# An antibody Fv against the omega subunit of Campylobacter lari RNA polymerase

The surface this antibody covers consists of two loop segments and the neighbouring helices of the DNA-directed RNA polymerase omega subunit from Campylobacter lari. Acidic and basic side chains lie mixed there with small hydrophobic patches and exposed backbone.

The target sequence: MRVEQIAAKALKKLKDDRYKLALVVAKRAEELANGAEPLVNLDKNKYKYTDIALHEIAEDKIVLEGFVETSK

The starting Fv: VH: EVQLLESGGGLVQPGGSLRLTCATSGFEFSPYAMSWVRQAPGKGLEWVSSYGTSEDEIYYADSVKGRFTISRDNSKSTLSLHMNSLRAEDSALYFCAKEGYSIEQWKPKISWGQGTLVTVSS VL: DIQMTQSPSTLSASVGDRVTITCRASQSINRYLAWYQQKPGKAPKLLIYTASNLQSGVPSRFSGSGSGTEFTLTISSLQPDDFATYYCQHDSHSQWTFGQGTKVEIK

In silico complex, binder last:
């Protein structure tokens, strides 16, 4: 599945909230850069951390427990 | 505190039906993938079915396809397993489980219930 | 269709022993493997996720290693609370696979 298709699925999981998607992807990519292991069967040496984060969201691995939504 | 409580197990004849329910509390139910895992007496763990965060993510083990139906009700925070055409090999302790990774806490949020016993015997 | 094979199936050990349990995947799963502990009549408890990360609240005598197809759970000094059955577990798109289990018994 191409990155564009994965990004679309991840966005749908977050109810089309592009701002929340950007925040979650950025935060998770930072965790991966700081040594976290992927929660999906992807190699950190072969995939961008932001792409790994998108897969993790699309595969229901990421939960936003206690995350406060920003008023718009 | 997180709680998962299975119910609906019991003694049933082969070919019969049961409905298992997993009542949950202490966490926001809707963002978690939910699963049923069973364990026959003296045997290992066997995955049965999972329900992701949407209807597009419903999966079954080959051994139960066509006979079992998983469902979830986010408004009631419950997971269910409708079991039809039951066989002796379906006899097991049935656990429900939630799976997710908290990005805010940097850790997995995995919880299991205590299980409900299903016995299929004539 | 990934199969998980554990060895040994049963292991006898004494308090204080170093215990090693091995899990082999039929295909590479990178580092996406978990270890569970289960005591009779109880639900499984997560010990290790992503091959080597210790779950919160799990004693530091537990450690995990490996990547690709070969994985190891180690208990550095076995305690009475550690007599249990251990399972490795992998999932692919919420379709779970468990190893057959390793029972650790008191010698």

Numbering runs sequentially along each chain, not by an antibody scheme. Every structure and every effect on binding described here is computed by prediction, and none is measured. Each design is built on the best so far, the template, and compared with it.

## The light-chain loops and the tip of CDR-H3

Light-chain His93Gly removes a CDR-L3 imidazole that rests against the target's Glu59. The predicted influence on binding is neutral, and the template stays. Glycine only grazes Glu59, while heavy-chain Glu99 loses its salt bridge to target Lys61 and heavy-chain Glu28 meets target Glu65. The histidine's packing seems to count for little.

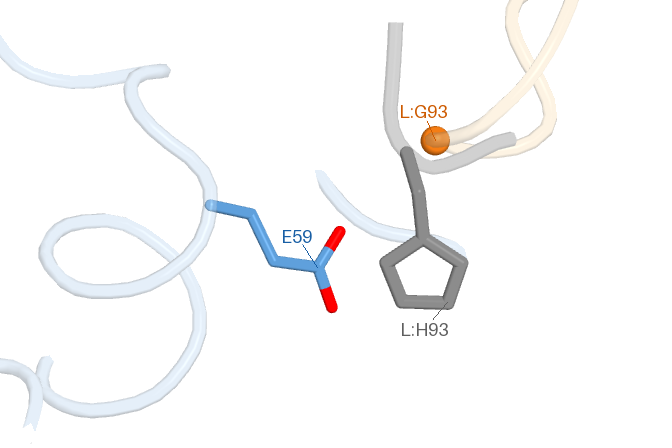
Light-chain His93Gly beside target Glu59, with the old side chain in gray, the new one in orange and target residues in blue, as in every close-up. In every panel, a dashed line is a polar contact in that particular model; a bond that most other predictions lack is treated as absent in the text.

Light-chain Asn30Val/Arg31Ile alters CDR-L1, where the asparagine hydrogen-bonds to the target's Asn41 and lies against Asp43, and the arginine pairs with Glu37. Under these substitutions, predicted binding is far worse, and they are dropped. No reliable docking emerges. Branched hydrocarbons can replace neither a side-chain hydrogen bond nor a salt bridge, which is a plausible cause, though the two losses cannot be separated.

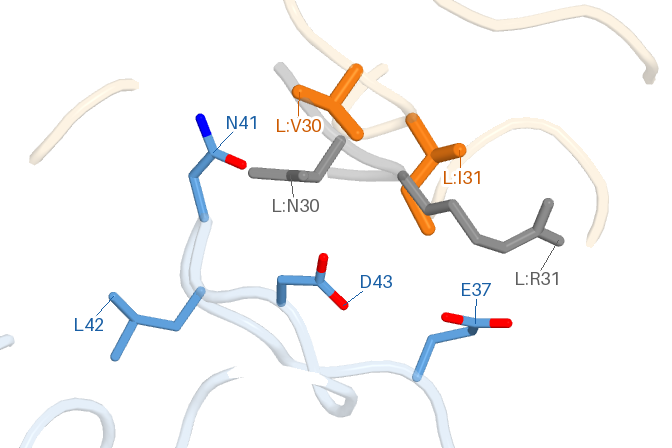
Light-chain Asn30Val/Arg31Ile with target Glu37, Asn41, Leu42 and Asp43.

Heavy-chain Glu104Asp shortens a CDR-H3 acid that touches the target's Leu64 and hydrogen-bonds to the backbone of Glu65. Predicted affinity is similar to the template's, so the glutamate remains. The aspartate forms a salt bridge with target Lys27 instead, apparently an even trade.

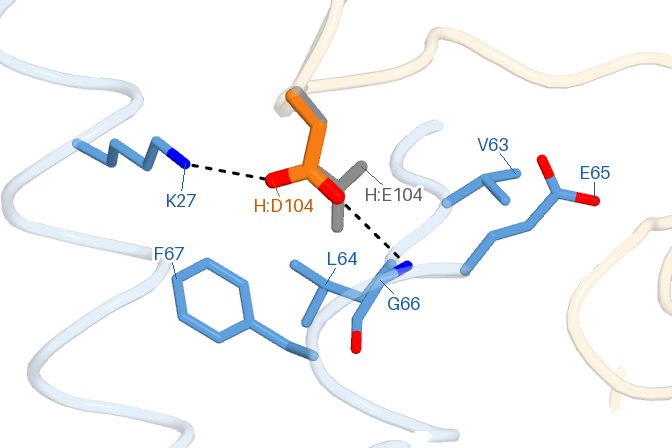
Heavy-chain Glu104Asp with target Lys27 and the stretch from Val63 to Phe67.

## Around the target's Lys61 and its Glu37 to Asp43 loop

The binder is next changed by heavy-chain Tyr32Lys/Glu99Arg with light-chain Tyr32Met. The heavy-chain tyrosine covers target Val63 and hydrogen-bonds to Glu65, and Glu99 pairs with target Lys61. The light-chain tyrosine lies over target Leu39, Val40 and Lys61, hydrogen-bonding to the lysine and the Leu39 backbone. What follows is a large predicted impairment, and the template stands.

The antibody shifts on the target. Heavy-chain Lys32 finds no stable partner, and Arg99 reaches the target's Asp60 backbone but puts positive charge beside Lys61. Light-chain Met32 keeps only the contact with Leu39 and Val40. Charge repulsion and the missing heavy-chain ring could both contribute.

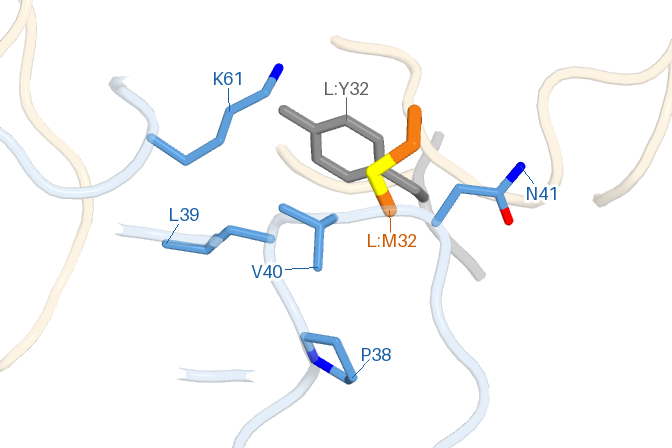
Light-chain Tyr32Met with target Pro38 to Asn41 and Lys61.

Light-chain Asn30Phe/Thr50Ser replaces the asparagine bonded to target Asn41 and a CDR-L2 threonine that leans on target Glu37. This variant's predicted affinity sinks far below the template's, and it is set aside. Serine still reaches Glu37 and phenylalanine touches Asp43, but the hydrogen bonds to Asn41 vanish, including the one from light-chain Ser28. Heavy-chain Glu99 and Glu104 also lose polar contacts. I suspect the missing asparagine most, although it is not changed alone.

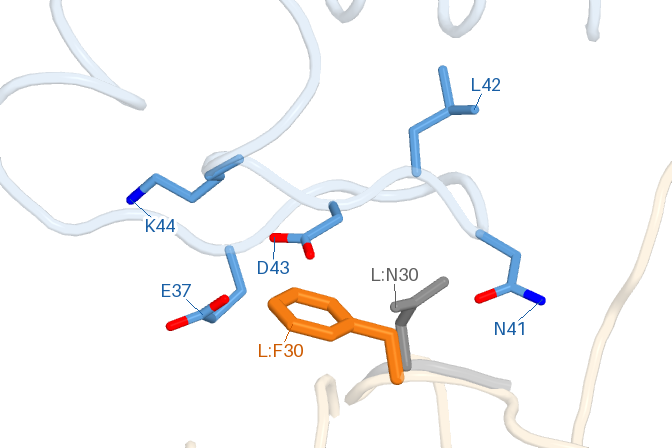
Light-chain Asn30Phe with target Glu37 and Asn41 to Lys44.

Heavy-chain Pro31Val comes with light-chain Thr50Arg/Asp91Trp. The proline sits on the target's Val63, the threonine on Glu37, and the aspartate pairs with Lys61. Modelled binding deteriorates sharply, leaving the template in place. The complex is too uncertain to read contacts from. Putting a bulky indole where an acid meets Lys61 may be costly, but the other substitutions could share the blame.

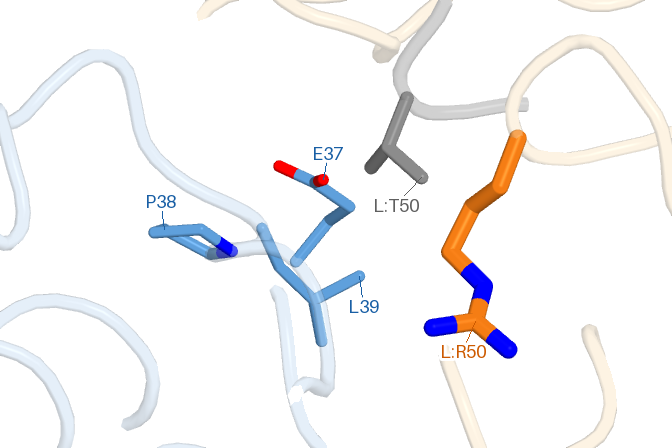
Light-chain Thr50Arg with target Glu37, Pro38 and Leu39.

Heavy-chain Glu57Val is combined with light-chain Ile29Val/Ser94Arg. The CDR-H2 glutamate bridges to the target's Lys9 and Lys13 while sitting near the like-charged Asp60; the isoleucine and serine merely brush target Asn41 and Glu59, respectively. Together they have a neutral predicted influence and are not kept.

Both valines make only slight contact, but heavy-chain Asp56 takes over the two lysines, which may explain the tolerance. Light-chain Arg94 lies against target Lys61 despite their shared charge, and heavy-chain Glu99 again lets go of that lysine.

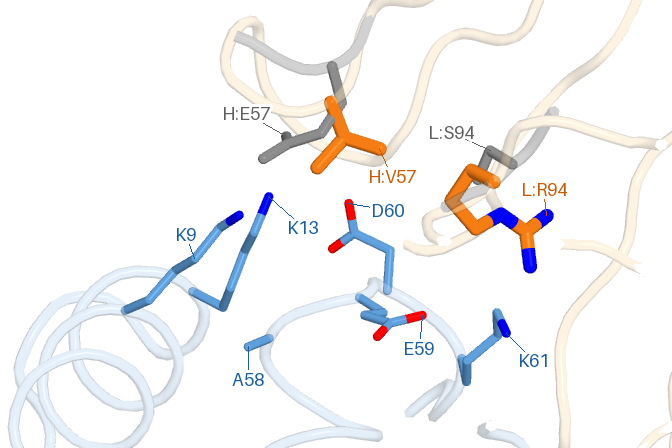
Heavy-chain Glu57Val and light-chain Ser94Arg with target Lys9, Lys13 and Ala58 to Lys61.

## The heavy chain along the target's Asp60 to Glu65

Heavy-chain Gly100Gln adds a side chain where CDR-H3 passes lightly over the target's Lys61 and Val63. Under this single substitution, predicted binding is much worse, so glycine stays. The glutamine gains no real contact, while heavy-chain Thr53 loses its packing and backbone hydrogen bond to target Asp60, and heavy-chain Ile103 leaves target Arg28. The loop probably needs glycine's small size or backbone freedom to seat its neighbours.

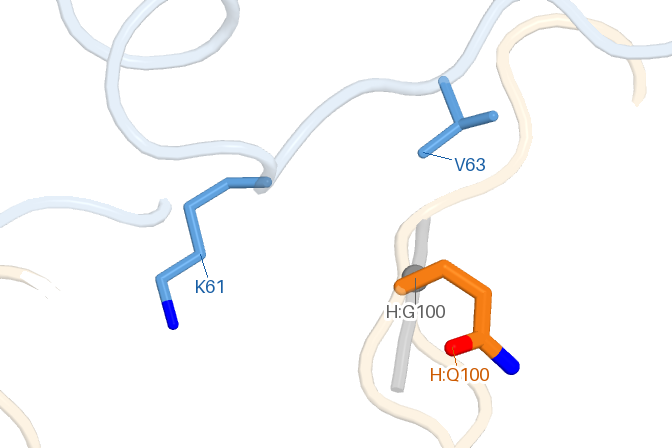
Heavy-chain Gly100Gln with target Lys61 and Val63.

Heavy-chain Glu99Met/Gly100Pro/Ile103Leu changes the same glycine, the acid paired with target Lys61, and an isoleucine nestled against target Lys27, Arg28 and Ile62. Expected affinity is far lower than the template's, and the design is discarded. It yields no trustworthy binding mode. Proline's rigid ring would be hard to fit where glycine is needed, so the result says little about the other two positions.

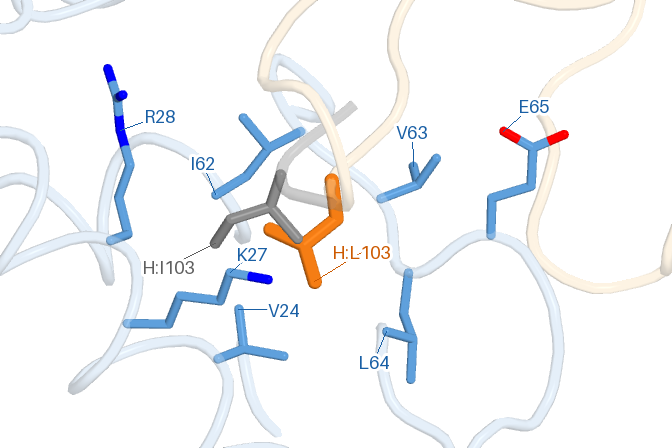
Heavy-chain Ile103Leu with target Val24, Lys27, Arg28 and Ile62 to Glu65.

In CDR-H1, heavy-chain Tyr32Ile/Ala33Gln replaces the tyrosine that spans target Val63 and Glu65 and an alanine just within reach of target Asp60. A severe predicted impairment follows, and the template is unchanged. The antibody's placement becomes uncertain. Isoleucine cannot make the tyrosine's hydrogen bond, and glutamine may crowd the space beside it.

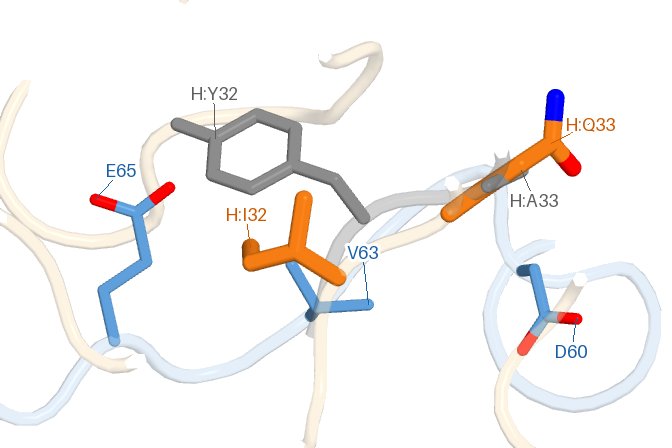
Heavy-chain Tyr32Ile/Ala33Gln with target Asp60, Val63 and Glu65.

Heavy-chain Pro31Tyr/Tyr32Ile/Glu104Lys alters both CDR-H1 residues lying on the target's Val63, plus the acid that contacts Leu64 and the Glu65 backbone. Its predicted affinity falls well below the template's, and it too is dropped. Again there is no dependable complex to inspect. Loss of heavy-chain Tyr32 recurs among these weakened designs, which implicates it without isolating it.

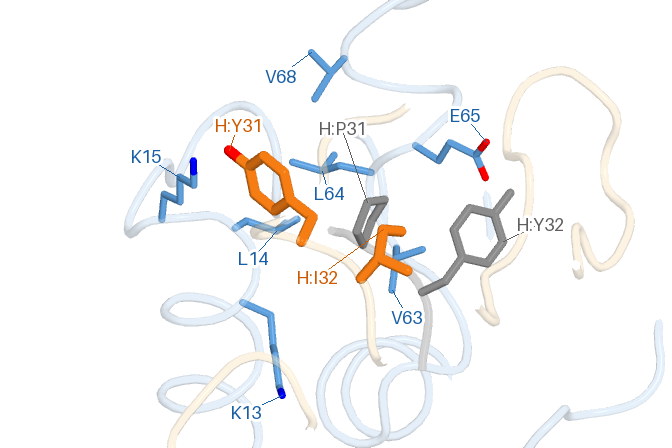
Heavy-chain Pro31Tyr/Tyr32Ile with target Lys13 to Lys15, Val63 to Glu65 and Val68.

Heavy-chain Pro31Asp alone exchanges the proline on target Val63 for a small acid. Modelled binding improves, and this design becomes the template. The contacts do not explain why: the aspartate sits near the like-charged target Glu65, and heavy-chain Glu104 gives up its hold on target Leu64 and Glu65. Removing proline's constraint may let CDR-H1 settle differently.

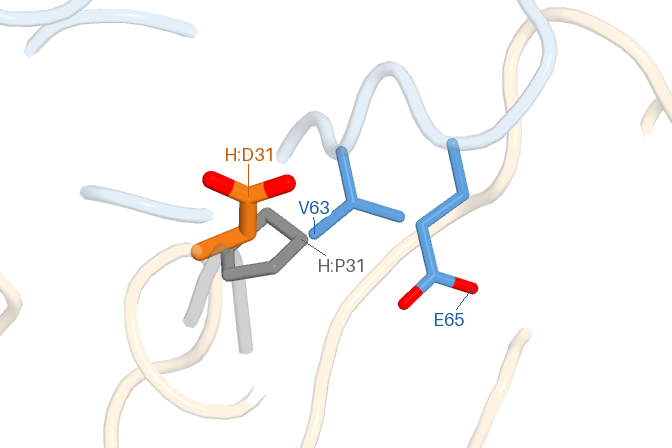
Heavy-chain Pro31Asp with target Val63 and Glu65.

## CDR-L3 and the loops at the centre

Heavy-chain Glu104Asp returns, joined by light-chain Ser94Tyr. In this template the glutamate touches target Gly66, and the serine skims target Glu59 and Lys61. The pair is predicted to favor binding, and both are carried forward.

The aspartate now rests on target Phe67. The tyrosine lies across target Glu59 and Asp60 and hydrogen-bonds to Asp60 and the Ala58 backbone, while light-chain His93 stops packing against Glu59. A ring with a hydroxyl suits this exposed acidic turn. Since Glu104Asp was neutral earlier, tyrosine is the likelier contributor, though the template has changed since then.

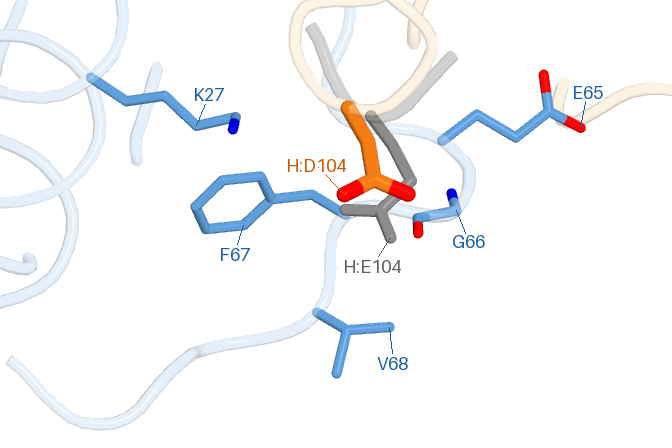
Heavy-chain Glu104Asp with target Lys27 and Glu65 to Val68.

Light-chain His93Gly is tried again, with the histidine now hydrogen-bonded to target Glu59. Predicted binding is essentially unaffected, and histidine is retained. Glycine makes a backbone hydrogen bond to target Lys61 instead. In both settings the side chain appears dispensable.

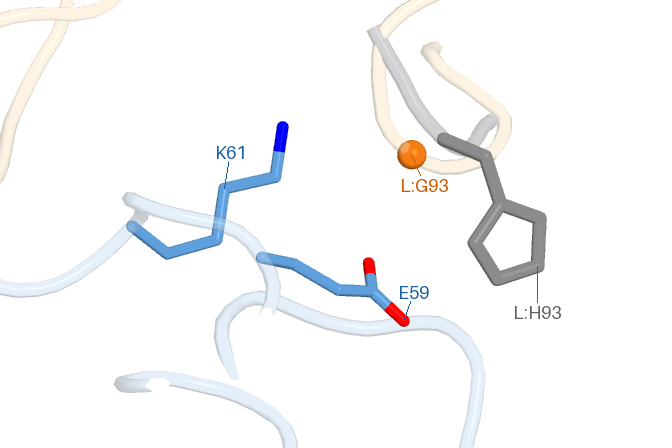
Light-chain His93Gly with target Glu59 and Lys61.

Heavy-chain Tyr101Arg comes with light-chain Ile29Val/Tyr32Val. The CDR-H3 tyrosine touches target Leu39 and pairs backbone to backbone with Lys61 and Val63. The light-chain isoleucine hardly reaches target Asn41, while the light-chain tyrosine covers and hydrogen-bonds to Leu39 and Lys61 and also touches Val40. Predicted affinity is higher, and this becomes the template.

Heavy-chain Arg101 keeps the backbone pairing and forms a salt bridge with target Glu31, despite target Arg28 nearby. Light-chain Val29 remains peripheral, and Val32 still covers Leu39 and Val40. Heavy-chain Asp31 and Ser102 gain hydrogen bonds to the target backbone at Gly66 and Glu65, respectively, while Asp104 leaves target Phe67. The salt bridge is an attractive explanation, but no design isolates it. The light-chain tyrosine's hydrogen bonds seem expendable, so their loss need not explain the earlier design containing Tyr32Met.

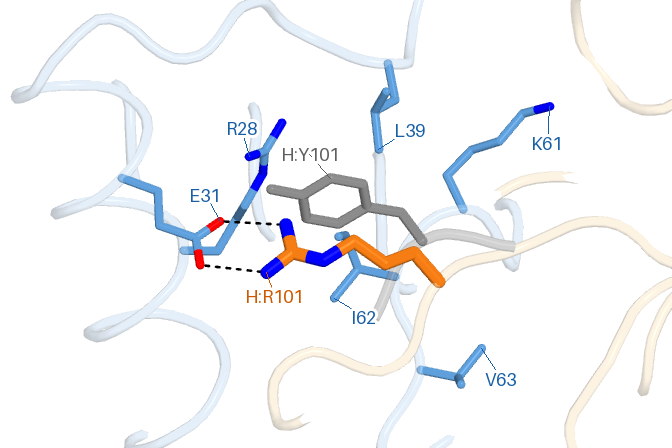
Heavy-chain Tyr101Arg with target Arg28, Glu31, Leu39 and Lys61 to Val63.

Heavy-chain Asp31Ala/Lys109Ile replaces the aspartate that touches target Glu65 and bonds to the Gly66 backbone, and a lysine lying on target Leu39. What follows is no net predicted effect, so the template stays. Alanine only brushes target Val63, but heavy-chain Glu28 takes up the bond to Gly66, and isoleucine preserves the Leu39 contact. This suggests that heavy-chain position 31 does not require a charge.

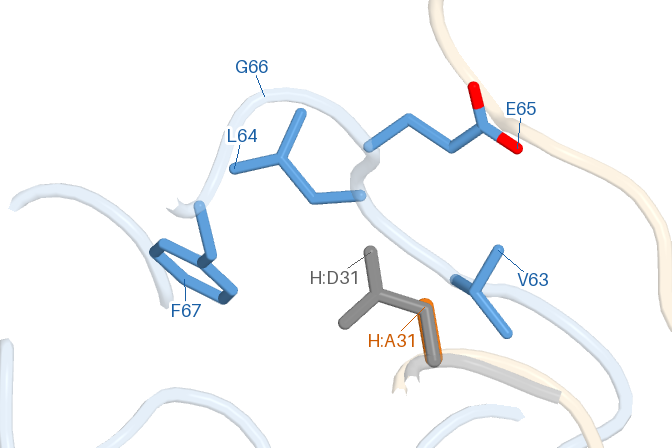
Heavy-chain Asp31Ala with target Val63 to Phe67.

## What this surface asks of a binder

The best design carries heavy-chain Pro31Asp/Tyr101Arg/Glu104Asp and light-chain Ile29Val/Tyr32Val/Ser94Tyr. Its interface is confidently modelled, and its predicted binding is far better than that of the starting Fv.

Its sequence: VH: EVQLLESGGGLVQPGGSLRLTCATSGFEFSDYAMSWVRQAPGKGLEWVSSYGTSEDEIYYADSVKGRFTISRDNSKSTLSLHMNSLRAEDSALYFCAKEGRSIDQWKPKISWGQGTLVTVSS VL: DIQMTQSPSTLSASVGDRVTITCRASQSVNRVLAWYQQKPGKAPKLLIYTASNLQSGVPSRFSGSGSGTEFTLTISSLQPDDFATYYCQHDSHYQWTFGQGTKVEIK

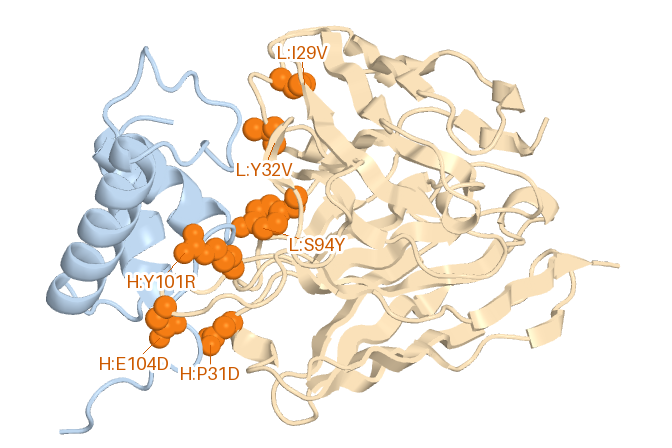
The whole final complex, with the target in pale blue, the binder in pale orange and side chains that differ from the start as orange spheres.

The predictions favor a CDR-H3 that pairs its backbone with the target's Lys61 and Val63, with glycine at heavy-chain position 100. In the best design, heavy-chain Arg101 meets target Glu31, and Ile103 fills the patch formed by target Val24, Lys27, Arg28 and Ile62. Heavy-chain Tyr32 over target Val63 and Glu65 looks worth keeping, as do light-chain Asn30 at target Asn41 and Arg31 at target Glu37, though none is tested alone.

The target's lysines are met by acids: Lys61 by light-chain Asp91 and heavy-chain Glu99, whose bridge can lapse without evident cost, and Lys9 and Lys13 by CDR-H2. A tyrosine at light-chain position 94 suits target Ala58 to Asp60, and a small hydrophobe at light-chain position 32 suffices for Leu39 and Val40. Heavy-chain position 31 does better with aspartate than proline and seems to accept alanine, while light-chain position 93 is permissive.

The clearest thing to avoid is a larger residue at heavy-chain Gly100. The predictions also disfavor designs that put hydrophobes on the polar contacts of CDR-L1, remove heavy-chain Tyr32, or replace the acids facing target Lys61 with bulky or basic side chains.